Changes to a minibinder against an Xre domain antitoxin

The target was the antitoxin component of a toxin-antitoxin system, an Xre domain protein.

Target sequence: MKIKVKAFSVFYLAKVQNKMKLTKEARKKMLNKTIARALEDKLNVSYWTLVKWRSMDETPLYHRSEAIRDKVIEVLEMTEEEAFTKNEE

Starting binder: NLSNISPATAQFITFRIIDLIELLKDDLDPDIIEELGRIALQGNRLVDYMKYGGDEDPEEYGLDFNPEDEEEVAEFLSKLVSAAEYLARRAQ

Structure prediction before any mutation:
Amino acid sequence: MKIKVKAFSVFYLAKVQNKMKLTKEARKKMLNKTIARALEDKLNVSYWTLVKWRSMDETPLYHRSEAIRDKVIEVLEMTEEEAFTKNEE
Amino acid sequence: NLSNISPATAQFITFRIIDLIELLKDDLDPDIIEELGRIALQGNRLVDYMKYGGDEDPEEYGLDFNPEDEEEVAEFLSKLVSAAEYLARRAQ
């Protein structure tokens, strides 16, 4: 079916080509030390790794794995659409 | 002069400082590492403000200086570059 093929193509392209960064709201939440510590523990990464990942235009918080992405939105208490946005440059 | 540094350049310098802190943390005075860490955090937050700031107070970005004041930005960026140079020298 034409609609099914088109949806698959868009999904495939979005998965491969979209560079995602944190939204302004998510970045602000991560400045909170309690939240940052929770992410450190939940993701099993160093504090300095989180500092870098917070600011990256292609953030590993989204791109490293779906499991990390799920933990991030859980800790931030945000939806995926609230936490991440497309990086157009 | 330094106040004209691009967000990308400021981020590169900040990430280099972070990487060098992690590399040298056991070789340097803990008080020096702590101060370099404060500088790196401010650099990371300044980059955030440069990219997305506009209608919010700098304090909401966690900055302890006024990023709209060219002299304060230049002074901070001088500290940032100096921190990177110090760490690079110690890593040799």
């Amino acid at each position: 079916m034409k609609i099914k093929v088109k949806a698959f193509s868009v999904f495939y392209l979005a998965k491969v080509q979209n560079k995602m960064k944190l939204t302004k709201e998510a970045r602000k939440k991560m400045l909170n030390k309690t939240i940052a510590r929770a992410l450190e523990d939940k993701l099993n990464v160093s504090y300095w790794t989180l500092v870098k990942w917070r600011s990256m235009d292609e953030t590993p918080l989204y791109h490293r794995s779906e499991a990390i992405r799920d933990k991030v939105i859980e800790v931030l208490e945000m939806t995926e659409e609230e936490a991440f946005t497309k990086n157009e440059e | 002069n330094l106040s004209n540094i691009s967000p990308a350049t400021a981020q590169f310098i900040t990430f280099r400082i972070i990487d060098l802190i992690e590399l040298l943390k056991d070789d340097l005075d803990p008080d020096i590492i702590e101060e370099l860490g404060r500088i790196a955090l401010q650099g990371n937050r300044l980059v955030d403000y440069m990219k997305y700031g506009g209608d919010e107070d700098p304090e909401e970005y966690g900055l302890d200086f006024n990023p709209e004041d060219e002299e304060e930005v230049a002074e901070f960026l001088s500290k940032l570059v100096s921190a990177a140079e110090y760490l690079a020298r110690r890593a040799q």

All structures and binding effects here were computed, not measured, and may be mistaken.

1. The first trial changed binder glutamate 22 to tyrosine and lysine 51 to glutamate. Glu22, in helix 1, had rested against target Trp48, and Lys51, in helix 2, had formed a salt bridge with target Asp57. The pair was predicted to be strongly deleterious. No reliable complex emerged, possibly because Glu51 would repel Asp57.

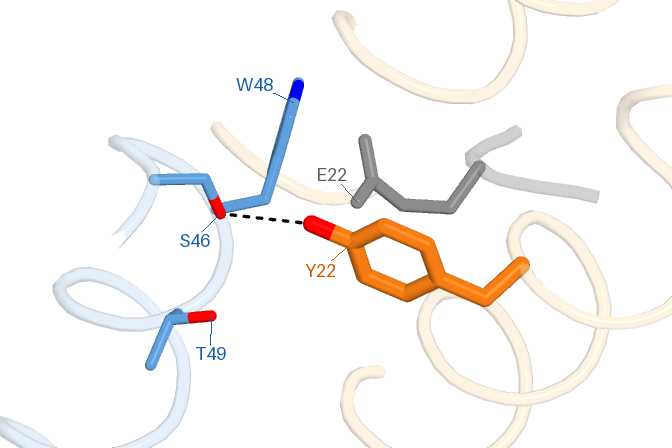
Glutamate 22 to tyrosine near target Ser46, Trp48 and Thr49, with the old side chain gray, the new one orange and target residues blue. In every panel, a dashed line is a polar contact in that particular model; the discussion ignores those that don't recur across predictions.

2. Aspartate 48 was changed to glutamate and leucine 80 to isoleucine. Asp48, in helix 2, had paired with target Arg27 and Arg54; Leu80, in helix 3, had no lasting target contact. The variant ranked worse. Glu48 kept the salt bridges, but binder Asn44 and Tyr52 lost hydrogen bonds to target Arg54 and Lys21 as others formed. The longer side chain may have shifted its neighbors.

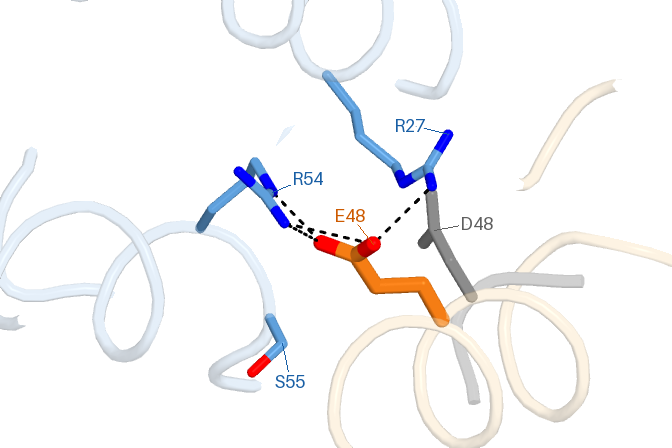
Aspartate 48 to glutamate, with target Arg27, Arg54 and Ser55.

3. This trial changed aspartate 48 to leucine and tyrosine 61 to phenylalanine. Besides the arginine partners of Asp48, it involved target Lys24 and Leu31, which loop residue Tyr61 had grazed. By the model, binding became much less likely. The placement was uncertain; leucine may have fitted poorly beside the arginines.

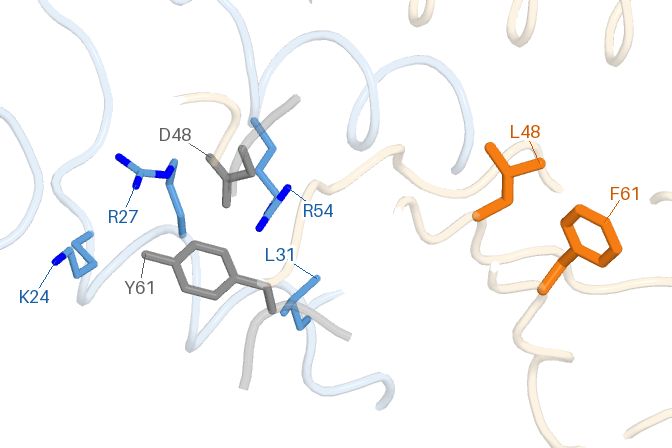
Aspartate 48 to leucine and tyrosine 61 to phenylalanine, overlaid on the parent pose with target Lys24, Arg27, Leu31 and Arg54.

4. Aspartate 48, the partner of the target arginines, was changed to proline, and glutamate 56 to aspartate. Glu56, in a loop, had touched target Lys24 and paired with Lys28. The combination was predicted to be beneficial and became the parent sequence. Pro48 lay against target Arg27, binder Asp56 and Glu60 formed salt bridges with target Lys24, and binder Tyr52 moved its hydrogen bond to target Asp57. The arginine salt bridges were evidently dispensable here, perhaps offset by the new pairing.

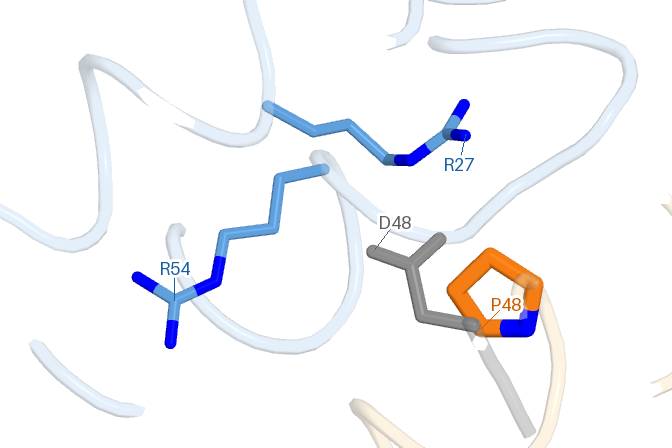
Aspartate 48 to proline, with target Arg27 and Arg54.

5. Phenylalanine 15 was changed to methionine and leucine 41 to phenylalanine. Phe15, in helix 1, had covered target Lys52 and Met56, while Leu41, in helix 2, had met target Trp48 and Val51. This design ranked far worse. It had no dependable binding position, suggesting that shape mattered even among hydrophobic residues.

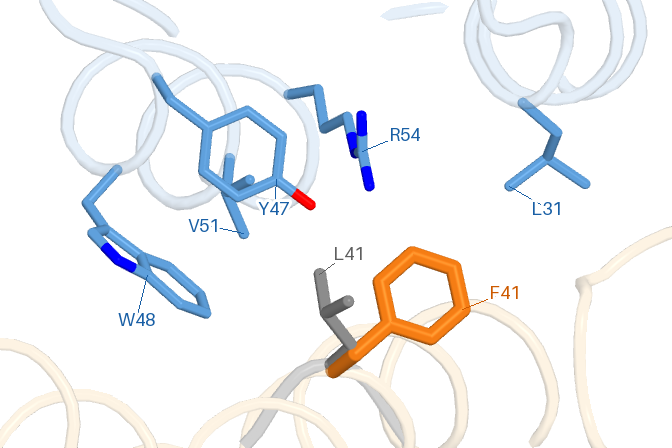
Leucine 41 to phenylalanine, overlaid on the parent pose with target Tyr47, Trp48 and Val51.

6. The next trial changed phenylalanine 15 to methionine and glutamate 22 to glutamine, altering contacts with target Lys52, Met56 and Trp48. The predicted effect was strongly deleterious. The model could not settle on a complex; flexible methionine may have been a poor substitute for a flat ring.

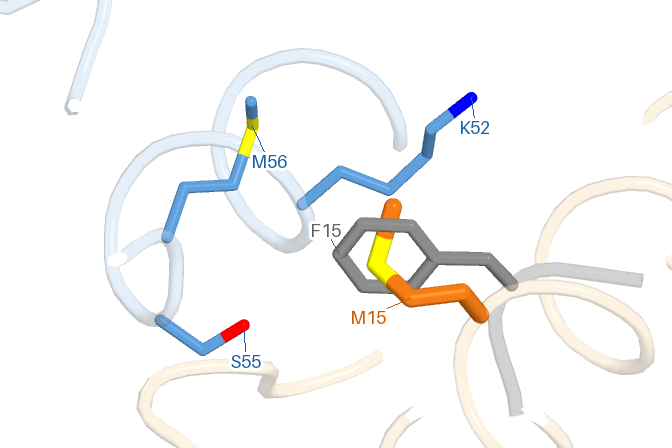
Phenylalanine 15 to methionine, overlaid on the parent pose with target Lys52, Ser55 and Met56.

7. Asparagine 44 was changed to tyrosine and tyrosine 61 to aspartate. Asn44, in helix 2, had hydrogen-bonded to target Ser55 and the backbone of Val51, and Tyr61 now leaned on target Lys24. The variant was much less likely to bind, by the model. No convincing complex formed, perhaps because a ring at 44 crowded the target helix.

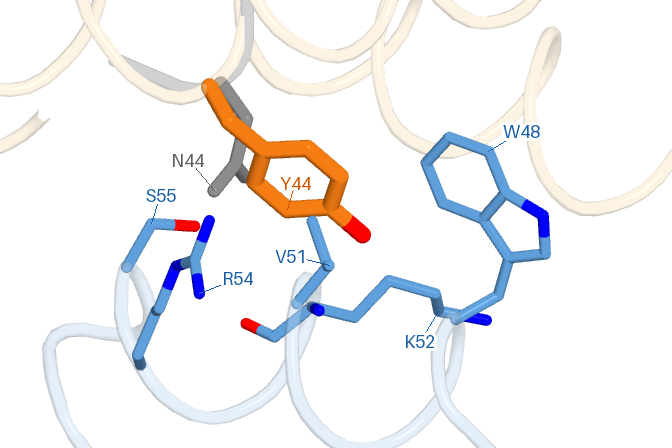
Asparagine 44 to tyrosine, overlaid on the parent pose with target Val51, Arg54 and Ser55.

8. Isoleucine 18 was changed to valine and leucine 41 to phenylalanine. Both had touched target Trp48, with Ile18, in helix 1, also reaching Lys52. The design ranked far below the parent sequence. Its docking was unresolved; valine may have left a gap, or phenylalanine lacked room.

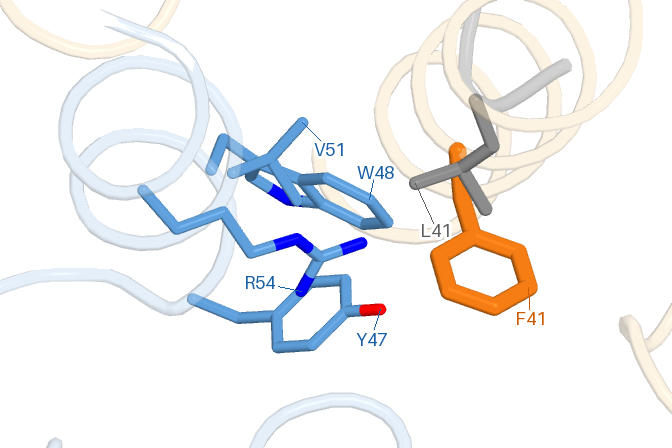
Leucine 41 to phenylalanine, with target Tyr47, Trp48, Val51 and Arg54.

9. Glutamate 22, beside target Trp48, was changed to phenylalanine, and tyrosine 61, beside target Lys24, to glutamine. Together they were predicted to be highly deleterious. Without a trustworthy structure, there was no evidence of aromatic stacking on Trp48, and the cause remained unclear.

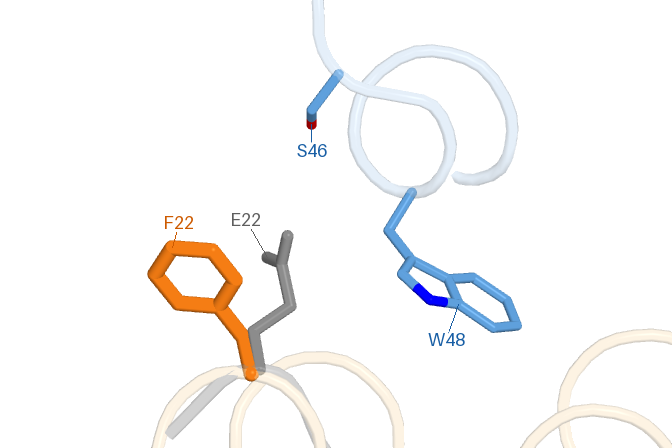
Glutamate 22 to phenylalanine, overlaid on the parent pose with target Ser46 and Trp48.

10. This trial changed phenylalanine 15 to proline and proline 48 to glycine, where the parent sequence touched target Lys52, Met56 and Arg27. It ranked far worse. The interface could not be modelled reliably. Proline and glycine can both destabilize helices, and these changes also removed contact surface.

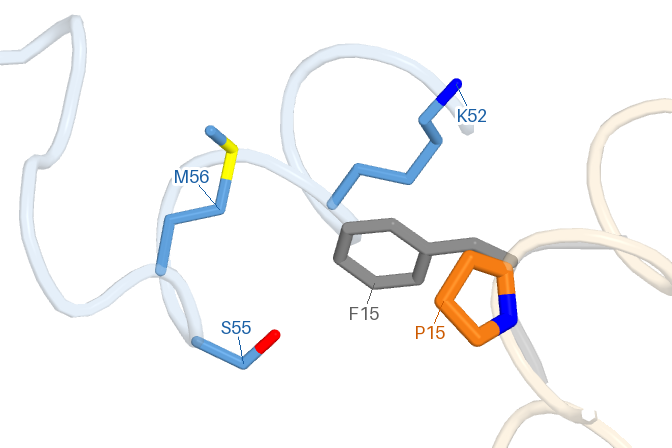
Phenylalanine 15 to proline, overlaid on the parent pose with target Lys52, Ser55 and Met56.

11. Isoleucine 18 was changed to methionine and glycine 37 to lysine. Ile18 had lain against target Trp48 and Lys52; Gly37, in helix 2, had only brushed Trp48. Predicted binding became much less likely. Yet both new residues contacted Trp48, and Met18 also reached target Val51 and Lys52. Binder Asn44 lost its hydrogen bond to the Val51 backbone, but the contacts did not explain so large a decline.

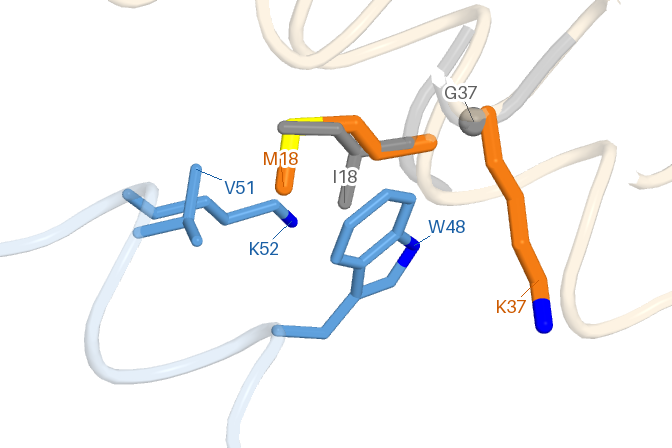
Isoleucine 18 to methionine and glycine 37 to lysine, with target Trp48, Val51 and Lys52.

12. Isoleucine 18, against target Trp48 and Lys52, was changed to leucine, and tyrosine 52 to phenylalanine. Tyr52, in helix 2, had touched target Lys21 and hydrogen-bonded to Asp57. These conservative changes were predicted to be strongly deleterious. No credible complex remained; the missing hydroxyl or the altered branching could have been responsible.

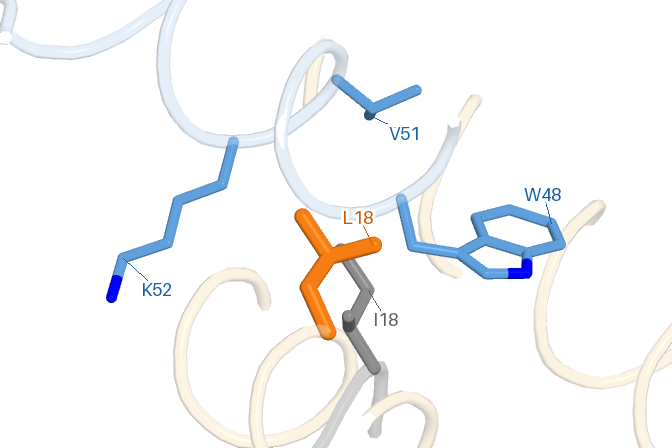
Isoleucine 18 to leucine, with target Trp48, Val51 and Lys52.

13. Glutamate 22 was changed to aspartate and leucine 41 to phenylalanine, both at sites bordering target Trp48. The result ranked far worse. The binder found no well-defined position. Aspartate kept the charge but may have lacked reach, and the ring at 41 was again suspect.

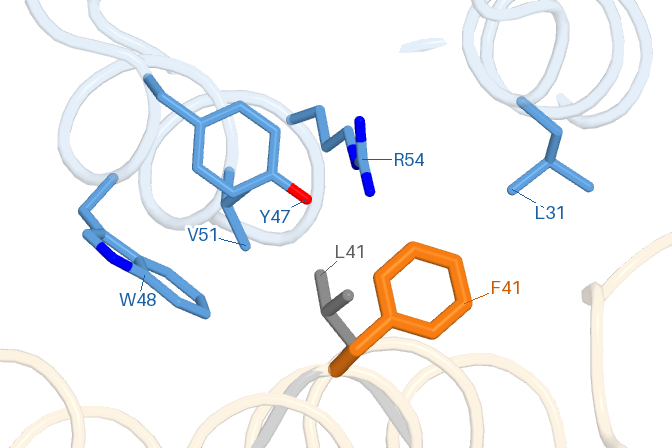
Leucine 41 to phenylalanine, overlaid on the parent pose with target Leu31, Trp48 and Val51.

14. Leucine 41, against target Trp48 and Val51, was changed to phenylalanine, and aspartate 56, paired with target Lys24, to threonine. The model made binding much less likely. It gave no firm arrangement, and threonine could not have kept the salt bridge. Phe41 had now accompanied repeated large declines, although never alone.

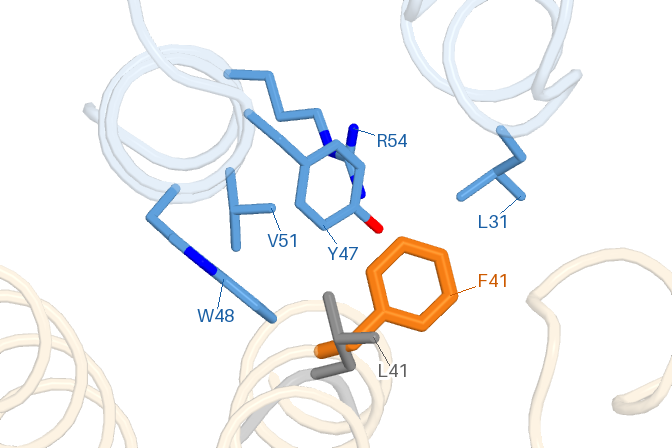
Leucine 41 to phenylalanine, with target Leu31, Tyr47, Trp48, Val51 and Arg54.

15. Asparagine 44 was changed to serine and glutamate 59 to glutamine. Asn44 had hydrogen-bonded to target Val51 and Ser55, whereas loop residue Glu59 had no persistent contact. The variant ranked better and became the parent sequence. Ser44 only skimmed those partners, and Gln59 grazed target Leu31. Binder Gln11, Leu41 and Tyr61 lost contacts with target Ser55, Trp48 and Lys24, respectively. The contacts did not explain the gain, though serine may have relieved crowding.

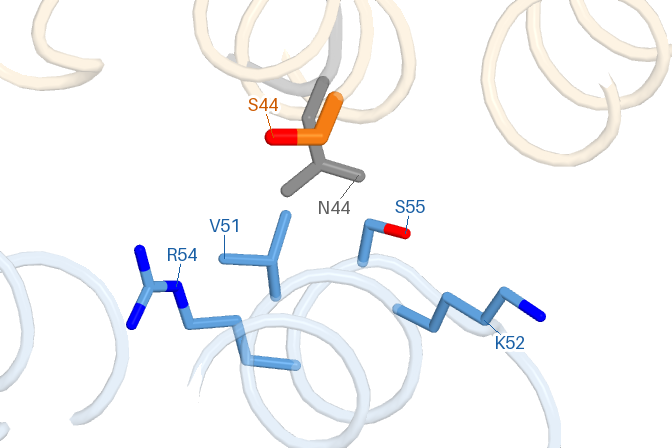
Asparagine 44 to serine, with target Val51, Lys52, Arg54 and Ser55.

16. Serine 44, lightly touching target Val51 and Ser55, was changed to valine, and glutamate 60 to tyrosine. Glu60, in a loop, by now only brushed target Lys24, Lys28 and Leu31. The predicted effect was strongly deleterious. Val44 nevertheless met Val51, Tyr60 lay against both lysines, and binder Leu41 regained target Trp48. Losing a negative charge near the lysines may have outweighed the added packing.

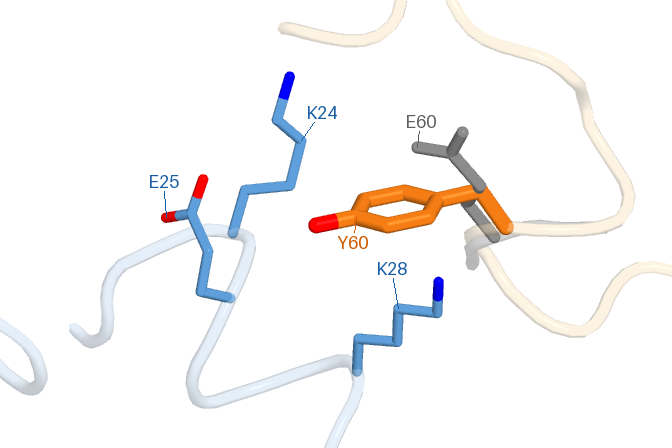
Glutamate 60 to tyrosine, with target Lys24, Glu25 and Lys28.

17. Glycine 37, at the edge of target Trp48, was changed to lysine, and aspartate 56, paired with target Lys24, back to glutamate. The design ranked far worse. Its binding position was indeterminate. Because the starting binder had accommodated Glu56, and Lys37 had accompanied an earlier decline, the lysine was the likelier cause.

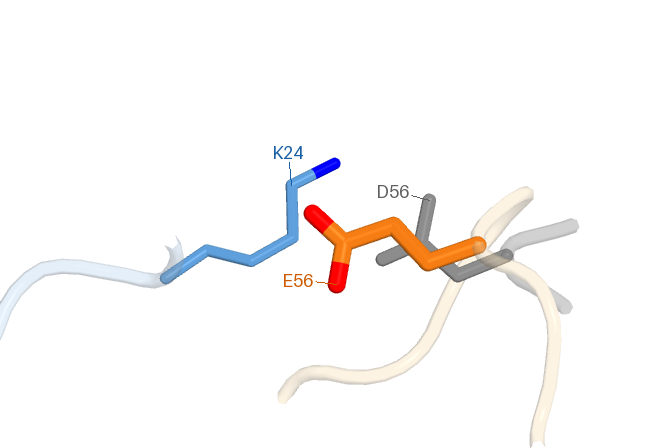
Aspartate 56 to glutamate, overlaid on the parent pose with target Lys24.

The best design came from trial 15 and carried Ser44, Pro48, Asp56 and Gln59. It ranked far better than the starting binder, and its interface was predicted with confidence.

Final binder: NLSNISPATAQFITFRIIDLIELLKDDLDPDIIEELGRIALQGSRLVPYMKYGGDDDPQEYGLDFNPEDEEEVAEFLSKLVSAAEYLARRAQ

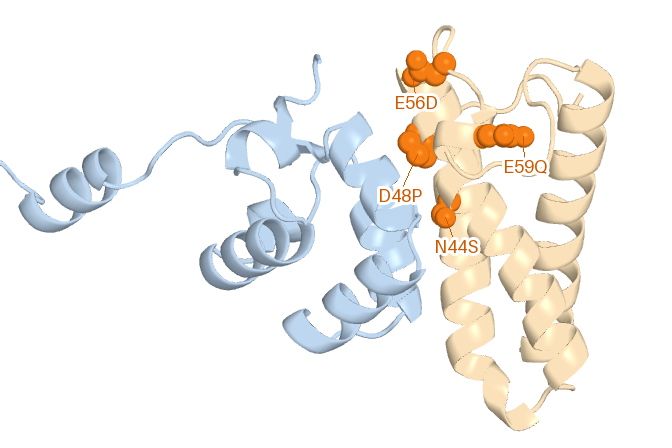
The final complex, with the target pale blue, the binder pale orange and changed side chains as orange spheres.

The predictions favored closely fitted side chains along the target helix bearing Trp48, Val51 and Lys52. Binder Ile18, Glu22 and Ala40 met Trp48, Leu41 met Val51, and aromatic Phe15 covered Lys52 and Met56. Around this patch, they favored complementary polar groups: binder Asp19 with target Lys52, Asp56 with Lys24, and Lys51 and the Tyr52 hydroxyl with Asp57. Compact residues suited binder positions 44 and 48, the latter facing target Arg27.

The predictions disfavored designs with phenylalanine at 41, lysine at 37, tyrosine or valine at 44, or any tested replacement at 15, 18 or 22. Additional contacts did not ensure a better rank. Because every trial combined changes, these preferences for individual residues remained inferences.